Engineer: The target is the bacterial ribosomal silencing factor RsfS: MKFPTKDLLKKIVNLLEQHKAEDIVVLDLSELSYVTDFFVICTGRSETHLEALAEELEFGLKREGIMVWGVEGRKGGRWILLDYGDIVVHIFTPEGRLFFDLERIWNQARKVEPHSL

The starting minibinder is: MSRRERNRRRFRAYLRALARLAQAREERGFSEEFEEAIRELFFALARAVLGGGREELWERVEEALERARRVIRR

The two are predicted to dock like this:
């Protein structure tokens, strides 16, 4: 059974906030692209914090029957990607956030305020 | 599988490959050549998506990925 995308988005944002992710940004790509519906982008303080955020997100969603489709970058580094199909989550260190600069590359996407979910 | 679904999977596969390459290189340090290759791949991917997924744009993504892979293997 497919979990509704907007409900999944809310759960992802809530879990990231609960575990102290910083600067959470949601980009709505559903009207601009034919490839995914949302990016969730956030910052962790360190490589260790990135690992913890990814683990807590995956664990919290698994408890509700939601399995990640794939994870990249889990073994340290400045960028962890969690692919939930219609939603792709990006967790960066501050350095990684500035280097990859997804918000500038995808500046045509509508930003969704996390609290409005 | 529809063409739209195929393009969605293609996008995610490239995005995941990019993230994997970026992680692998960090263990050995970043060279200017590697950073250029990764950034080039990132922009190619964005252009393919924003350009409606035309095949020529996906070909540019594949070329950028192959270049990045060659650079990381050095």
């Amino acid at each position: 059974m497919k979990f509704p995308t907007k409900d999944l988005l809310k759960k992802i944002v809530n879990l990231l906030e609960q575990h102290k992710a910083e600067d959470i940004v949601v980009l709505d790509l559903s009207e601009l692209s034919y490839v995914t519906d949302f990016f969730v982008i956030c910052t962790g303080r360190s490589e260790t914090h990135l690992e913890a955020l990814a683990e807590e997100l995956e664990f919290g969603l698994k408890r509700e029957g939601i399995m990640v489709w794939g994870v990249e970058g889990r073994k340290g580094g400045r960028w962890i990607l969690l692919d939930y199909g219609d939603i792709v989550v990006h967790i960066f260190t501050p350095e990684g956030r500035l280097f990859f600069d997804l918000e500038r590359i995808w500046n045509q996407a509508r930003k969704v305020e996390p609290h409005s979910l | 599988m529809s063409r739209r679904e195929r393009n969605r999977r293609r996008f995610r596969a490239y995005l995941r490959a990019l993230a994997r390459l970026a992680q692998a290189r960090e263990e050995r340090g970043f060279s200017e050549e590697f950073e250029e290759a990764i950034r080039e791949l990132f922009f190619a991917l964005a252009r393919a998506v924003l350009g409606g997924g035309r095949e020529e744009l996906w070909e540019r993504v594949e070329e950028a990925l192959e270049r990045a892979r060659r650079v990381i293997r050095r």

Analyst: Every structure and every effect on binding here is a model's prediction, not a measurement.

Engineer: What happens with binder mutations R16->Y and G53->H?

Analyst: R16, in helix 1, forms a salt bridge with target E72, while loop residue G53 has no lasting contact. Predicted binding is greatly improved, and this becomes the working design. Y16 lies against target G70, E72 and L81 and hydrogen-bonds to D83, and H53 hydrogen-bonds to the backbone of target S33. The ring plausibly covers the target's strands better, though either mutation could be responsible.

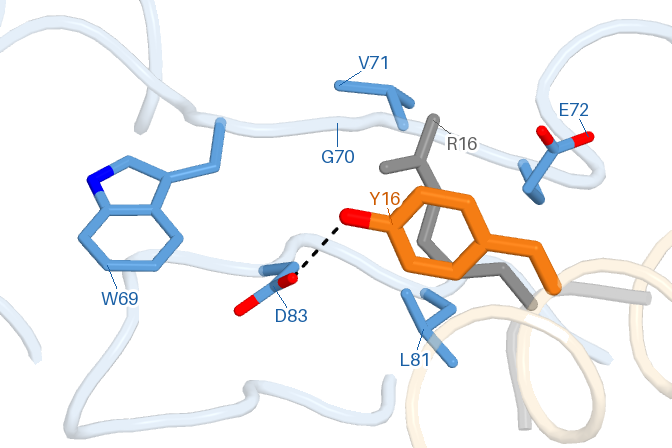
R16->Y with target G70, E72, L81 and D83, showing the old side chain in gray, the new in orange and target residues in blue. Throughout, dashed lines are the polar contacts of just the one model drawn; the text counts only contacts that most of the models share.

Engineer: What about R8->K with L15->V?

Analyst: In helix 1, R8 touches target V35 and pairs with D86, and L15 rests on target W79 and L81. The calculation strongly disfavors this mutant, so the working design stands. The model cannot place the binder reliably. Valine may be too short for that hydrophobic patch, but its effect isn't separable from the lysine's.

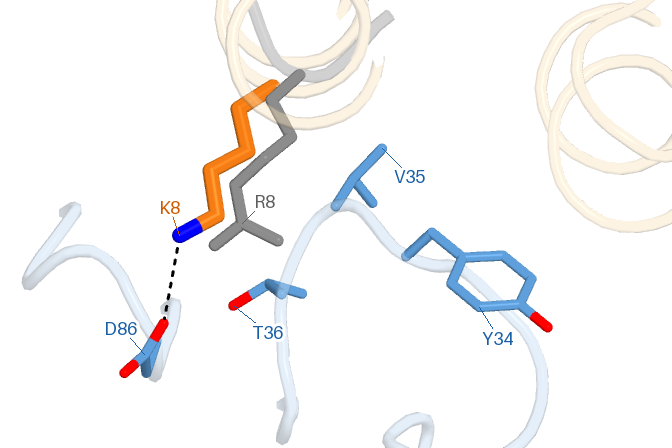
R8->K with target Y34, V35 and D86.

Engineer: And Y16->N alone?

Analyst: Y16 spans target G70, E72, L81 and D83. The mutation is predicted to be highly deleterious, and tyrosine stays. No dependable binding arrangement emerges. Asparagine can form hydrogen bonds, but probably lacks the reach and surface this site needs.

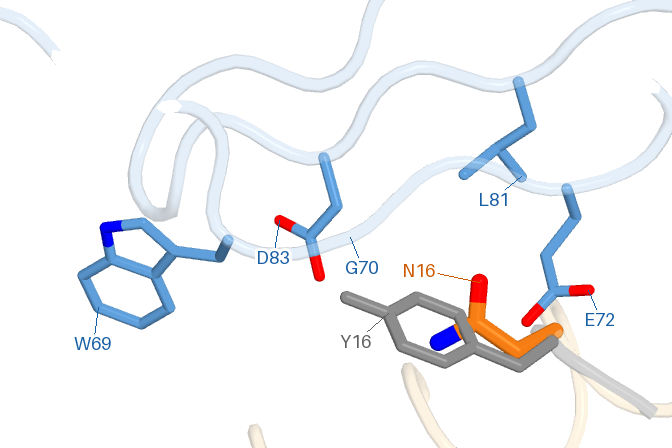
Y16->N with target E72, L81 and D83.

Engineer: How do R4->Y and R39->Q fare?

Analyst: R4, in helix 1, grazes target Y34. R39, in helix 2, touches target F99 near the similarly charged R104. Predicted binding is reduced, so neither is kept. Binder Y4, N7 and R8 now lean on target Y34, and Q39 hydrogen-bonds to the backbone of target F99. However, binder V49 and H53 lose target S33, which may outweigh those gains.

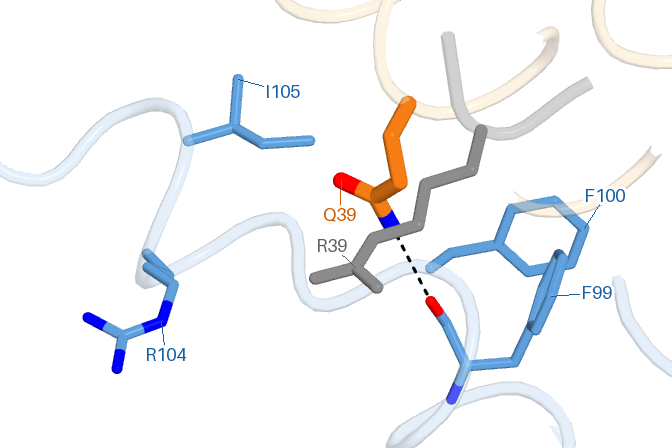
R39->Q with target F99 and R104.

Engineer: What does F11->I do?

Analyst: F11, in helix 1, sits against target V35 and F39. By the model, the mutant is far less likely to bind, and it is dropped. Its placement is uncertain, but a smaller, branched side chain presumably cannot fill the ring's space.

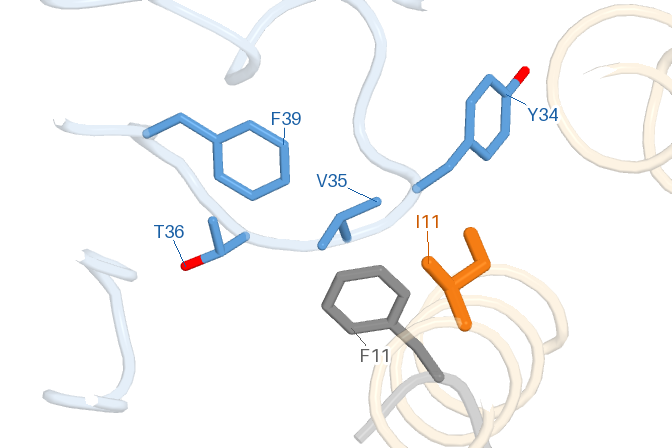
F11->I with target V35 and F39.

Engineer: Suppose the binder takes R8->E and R39->D?

Analyst: R8 contacts target V35 and D86, and R39 lies on target F99 near R104. The pair is predicted to be very harmful and is set aside. There is no trustworthy complex to inspect. E8 might repel target D86, and aspartate tends to destabilize helices, so either could contribute.

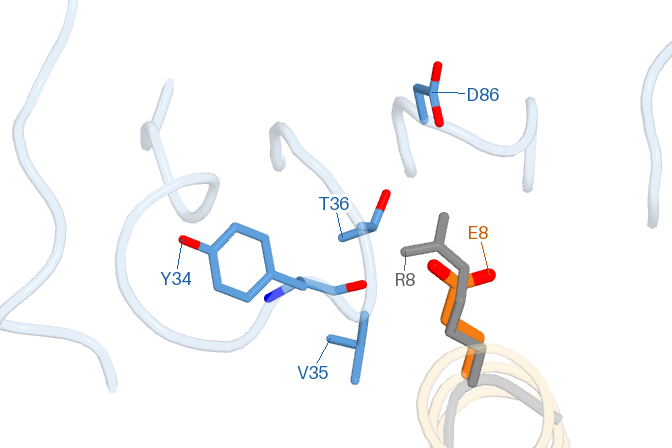
R8->E with target V35 and D86.

Engineer: What about Y16->W with L50->R?

Analyst: Y16 covers the target's strands and hydrogen-bonds to D83, while L50, in helix 2, touches target W106. Predicted binding is sharply reduced, leaving the working design as it is. The binder finds no convincing position. Tryptophan may fit poorly where tyrosine sat, or arginine's charge may spoil a hydrophobic contact.

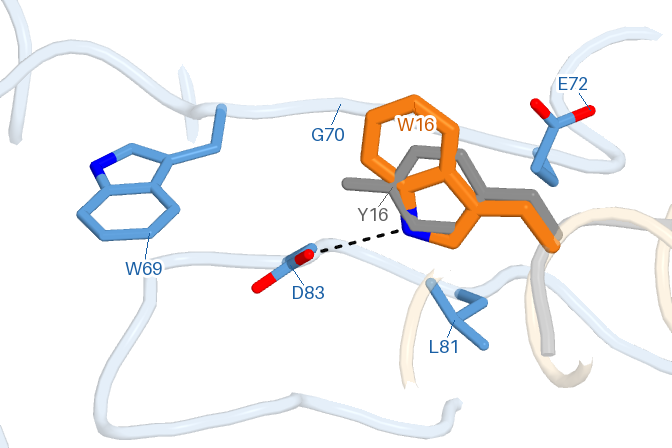
Y16->W with target G70, E72, L81 and D83.

Engineer: And F42->M by itself?

Analyst: F42, in helix 2, contacts target W79, F100, L102 and I105. This mutant is strongly favored by the calculation and becomes the working design. M42 keeps only F100 and I105 from that patch. Elsewhere, binder N7 and R8 engage target Y34, while salt bridges to target D86 and R78 and a contact with S33 disappear. Flexible methionine may let the helices settle better, though the contacts alone don't explain so large a gain.

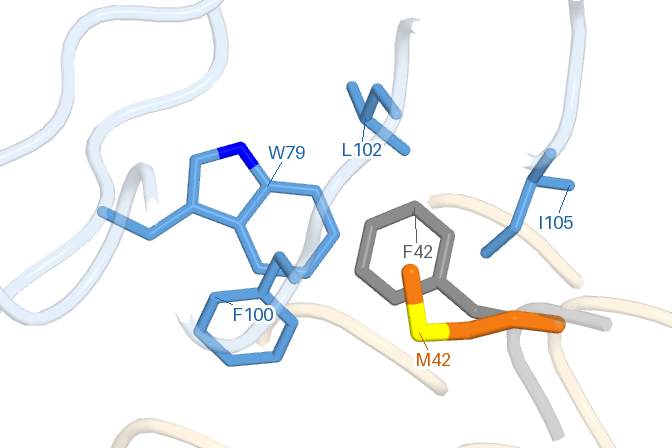
F42->M with target W79, F100, L102 and I105.

Engineer: What comes of N7->D and I72->V?

Analyst: N7, in helix 1, touches and hydrogen-bonds to target Y34. I72, in helix 3, has no regular partner on the target. The pair is predicted to be about neutral and isn't adopted. D7 preserves both interactions, probably because it resembles asparagine in shape, and V72 stays off the interface.

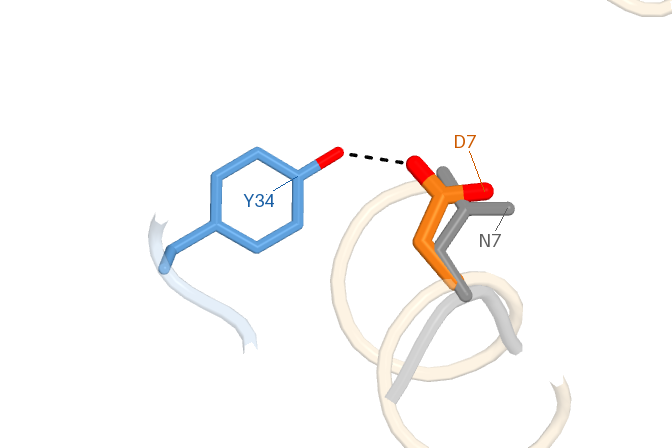
N7->D with target Y34.

Engineer: How about L15->M with A46->S?

Analyst: L15 now touches target L81 and H90, and A46, in helix 2, meets target W106. The model makes this mutant much less likely to bind, so both are discarded. M15 trades H90 for target W79, S46 still meets W106, and binder R12 loses its hydrogen bonds to the backbone of target V35 and G85. Helix 1 may shift, or polar serine may suit the tryptophan poorly.

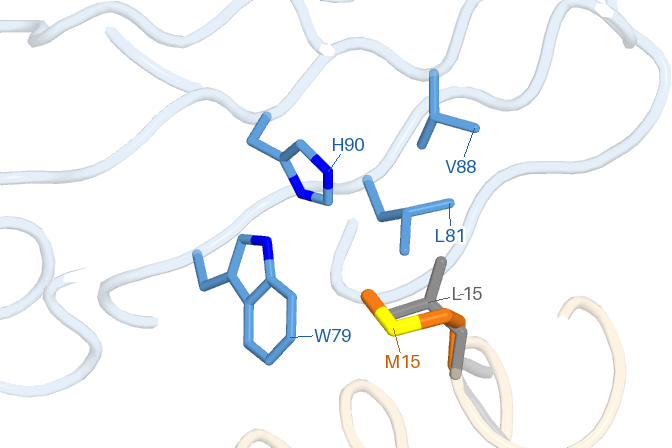
L15->M with target W79, L81 and H90.

Engineer: What does F11->Y give?

Analyst: F11 currently nestles against target V35, T36 and F39. The mutation is predicted to be harmful, and phenylalanine stays. Y11 retains only V35. Binder N7 and R8 lose hydrogen bonds to target Y34, although R8 regains target D86. The added hydroxyl seems hard to accommodate in this largely nonpolar spot.

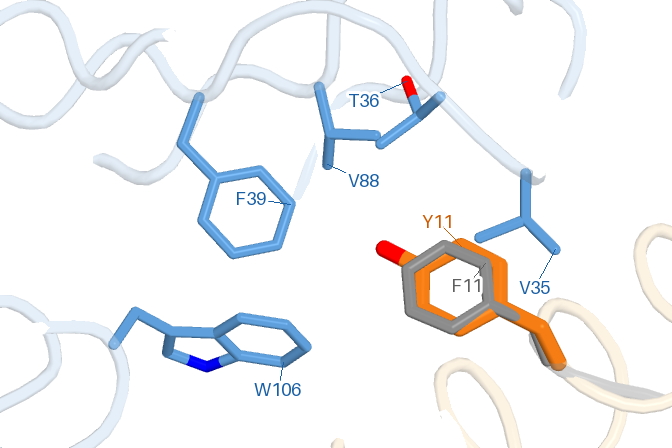
F11->Y with target V35, T36 and F39.

Engineer: And F11->Y together with L15->Y?

Analyst: F11 has those same partners, and L15 lies on target L81 and H90. The calculation heavily disfavors the combination, which isn't kept. The model gives no reliable complex. The drop exceeds that for F11->Y alone, suggesting that a bulky, polar ring at binder position 15 adds to the damage.

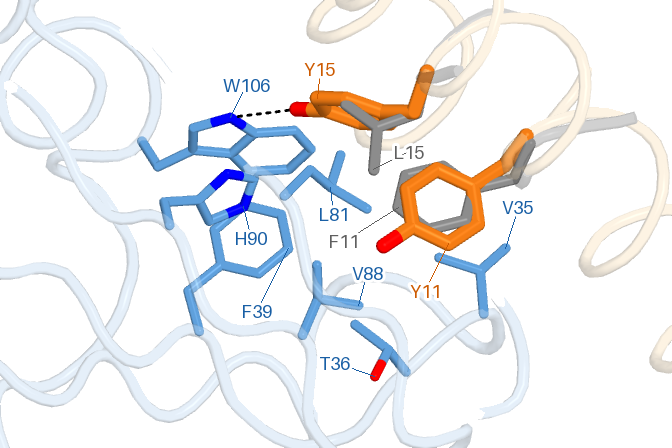
L15->Y and F11->Y with target V35, F39, L81 and H90.

Engineer: What about I72->V on its own?

Analyst: Binder I72 makes no persistent target contact. Predicted binding is essentially unchanged, and the working design stays. V72 makes none either, so losing a methyl group here probably matters little.

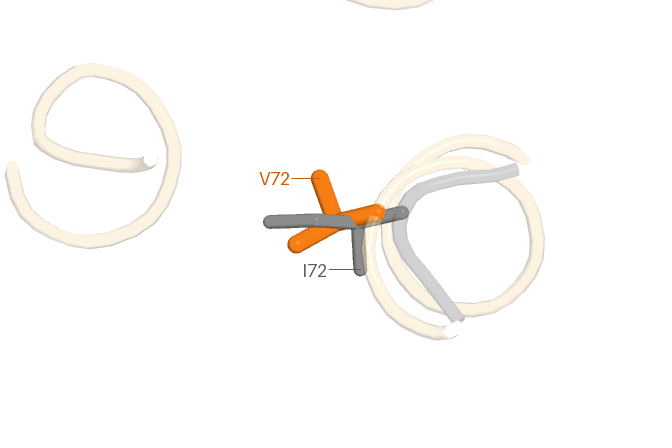
I72->V, with no target residue near enough to draw.

Engineer: How does a mutant with R8->S, A19->V, R47->E and I72->V do?

Analyst: R8 touches target Y34 and hydrogen-bonds to its backbone, and A19, in helix 1, faces target E72, W79 and L81. Binder R47, in helix 2, and I72 lack stable contacts. The set is predicted to be beneficial, and all four enter the working design. S8 only brushes target V35, V19 keeps alanine's partners, and binder E47 and V72 remain off the interface. Binder Q23 gains contacts with target R74 and K75, while binder A22 loses target W79. Valine may fill position 19 more snugly, but only I72->V has a separate result, and that is neutral.

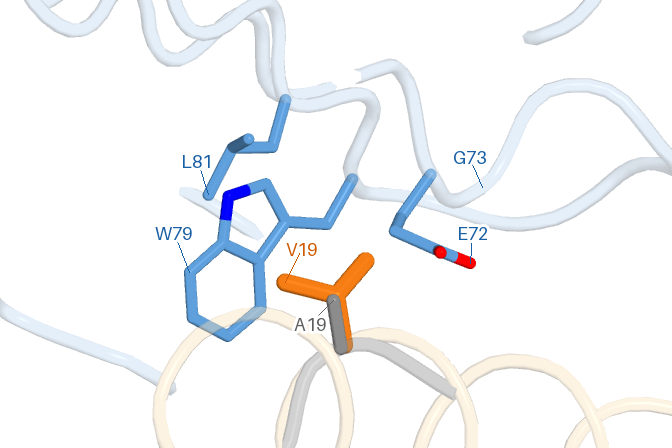
A19->V with target E72, W79 and L81.

Engineer: What of L18->K, E35->I, A46->D and L50->N?

Analyst: L18, in helix 1, rests on target W79. In helix 2, E35 touches target F99, A46 touches target W106, and L50 reaches target L32 and W106. This set is predicted to be severely deleterious, and none is retained. The binder's position is unresolved. Putting charged or polar groups against the two tryptophans is a likely cause, though no single mutation can be blamed.

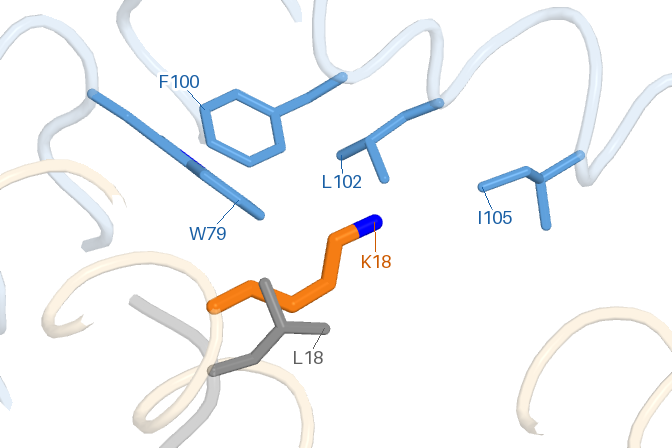
L18->K with target W79, F100, L102 and I105.

Engineer: And S8->N, Y16->F, R20->M and A46->L?

Analyst: S8 skims target V35, Y16 hydrogen-bonds to target D83, R20 in helix 1 forms a salt bridge with target E72, and A46 meets target W106. Predicted binding is greatly reduced, so the working design holds. N8 touches V35, F16 adds target V71, M20 stays on E72, and L46 adds target I105. Yet the hydrogen bond and salt bridge vanish, as do contacts with target T36, H90 and R74. Extra packing may not repay those losses, or leucine may crowd its site.

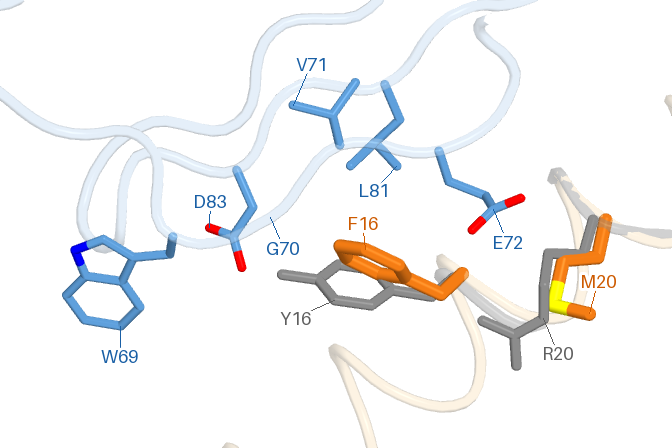
Y16->F and R20->M with target V71, E72 and D83.

Engineer: Which design comes out best overall?

Analyst: It carries R8->S, R16->Y, A19->V, F42->M, R47->E, G53->H and I72->V. The calculation favors it strongly over the start and is confident of its interface: MSRRERNSRRFRAYLYALVRLAQAREERGFSEEFEEAIRELMFALAEAVLGGHREELWERVEEALERARRVVRR

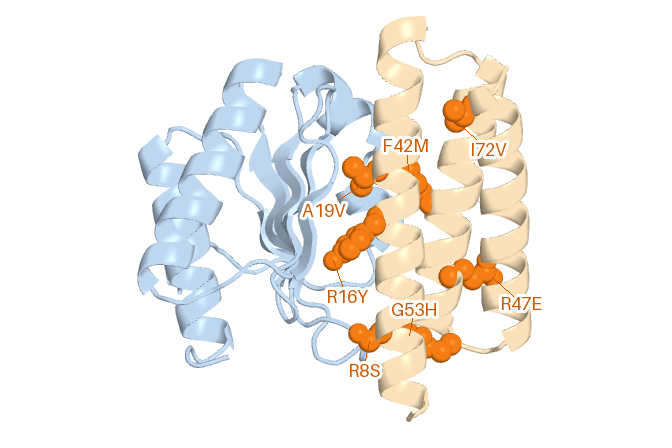
The final complex, with the target pale blue, the binder pale orange and side chains that differ from the start as orange spheres.

Engineer: So what does RsfS want from a binder?

Analyst: The predictions favor two helices with closely fitted hydrophobic side chains. On helix 1, they prefer phenylalanine at 11 against target V35 and F39, leucine at 15 against L81 and H90, and leucine at 18 with a small nonpolar residue at 19 against W79. Polar contacts border these: binder R12 and Y16 engage target D83, binder R20 pairs with target E72, and binder Q23 and E26 hold the target loop from G73 to R78.

On helix 2, they favor methionine over phenylalanine at 42, against target F100 and I105, with binder A46, V49 and L50 around target W106. Binder positions 7 and 72 tolerate conservative changes.

The predictions argue against isoleucine or tyrosine at 11 and asparagine at 16. Less certainly, because those mutations come in combinations, they also discourage replacing L15, giving up the polar contacts of Y16 and R20, and placing charged or polar groups against target W79 and W106.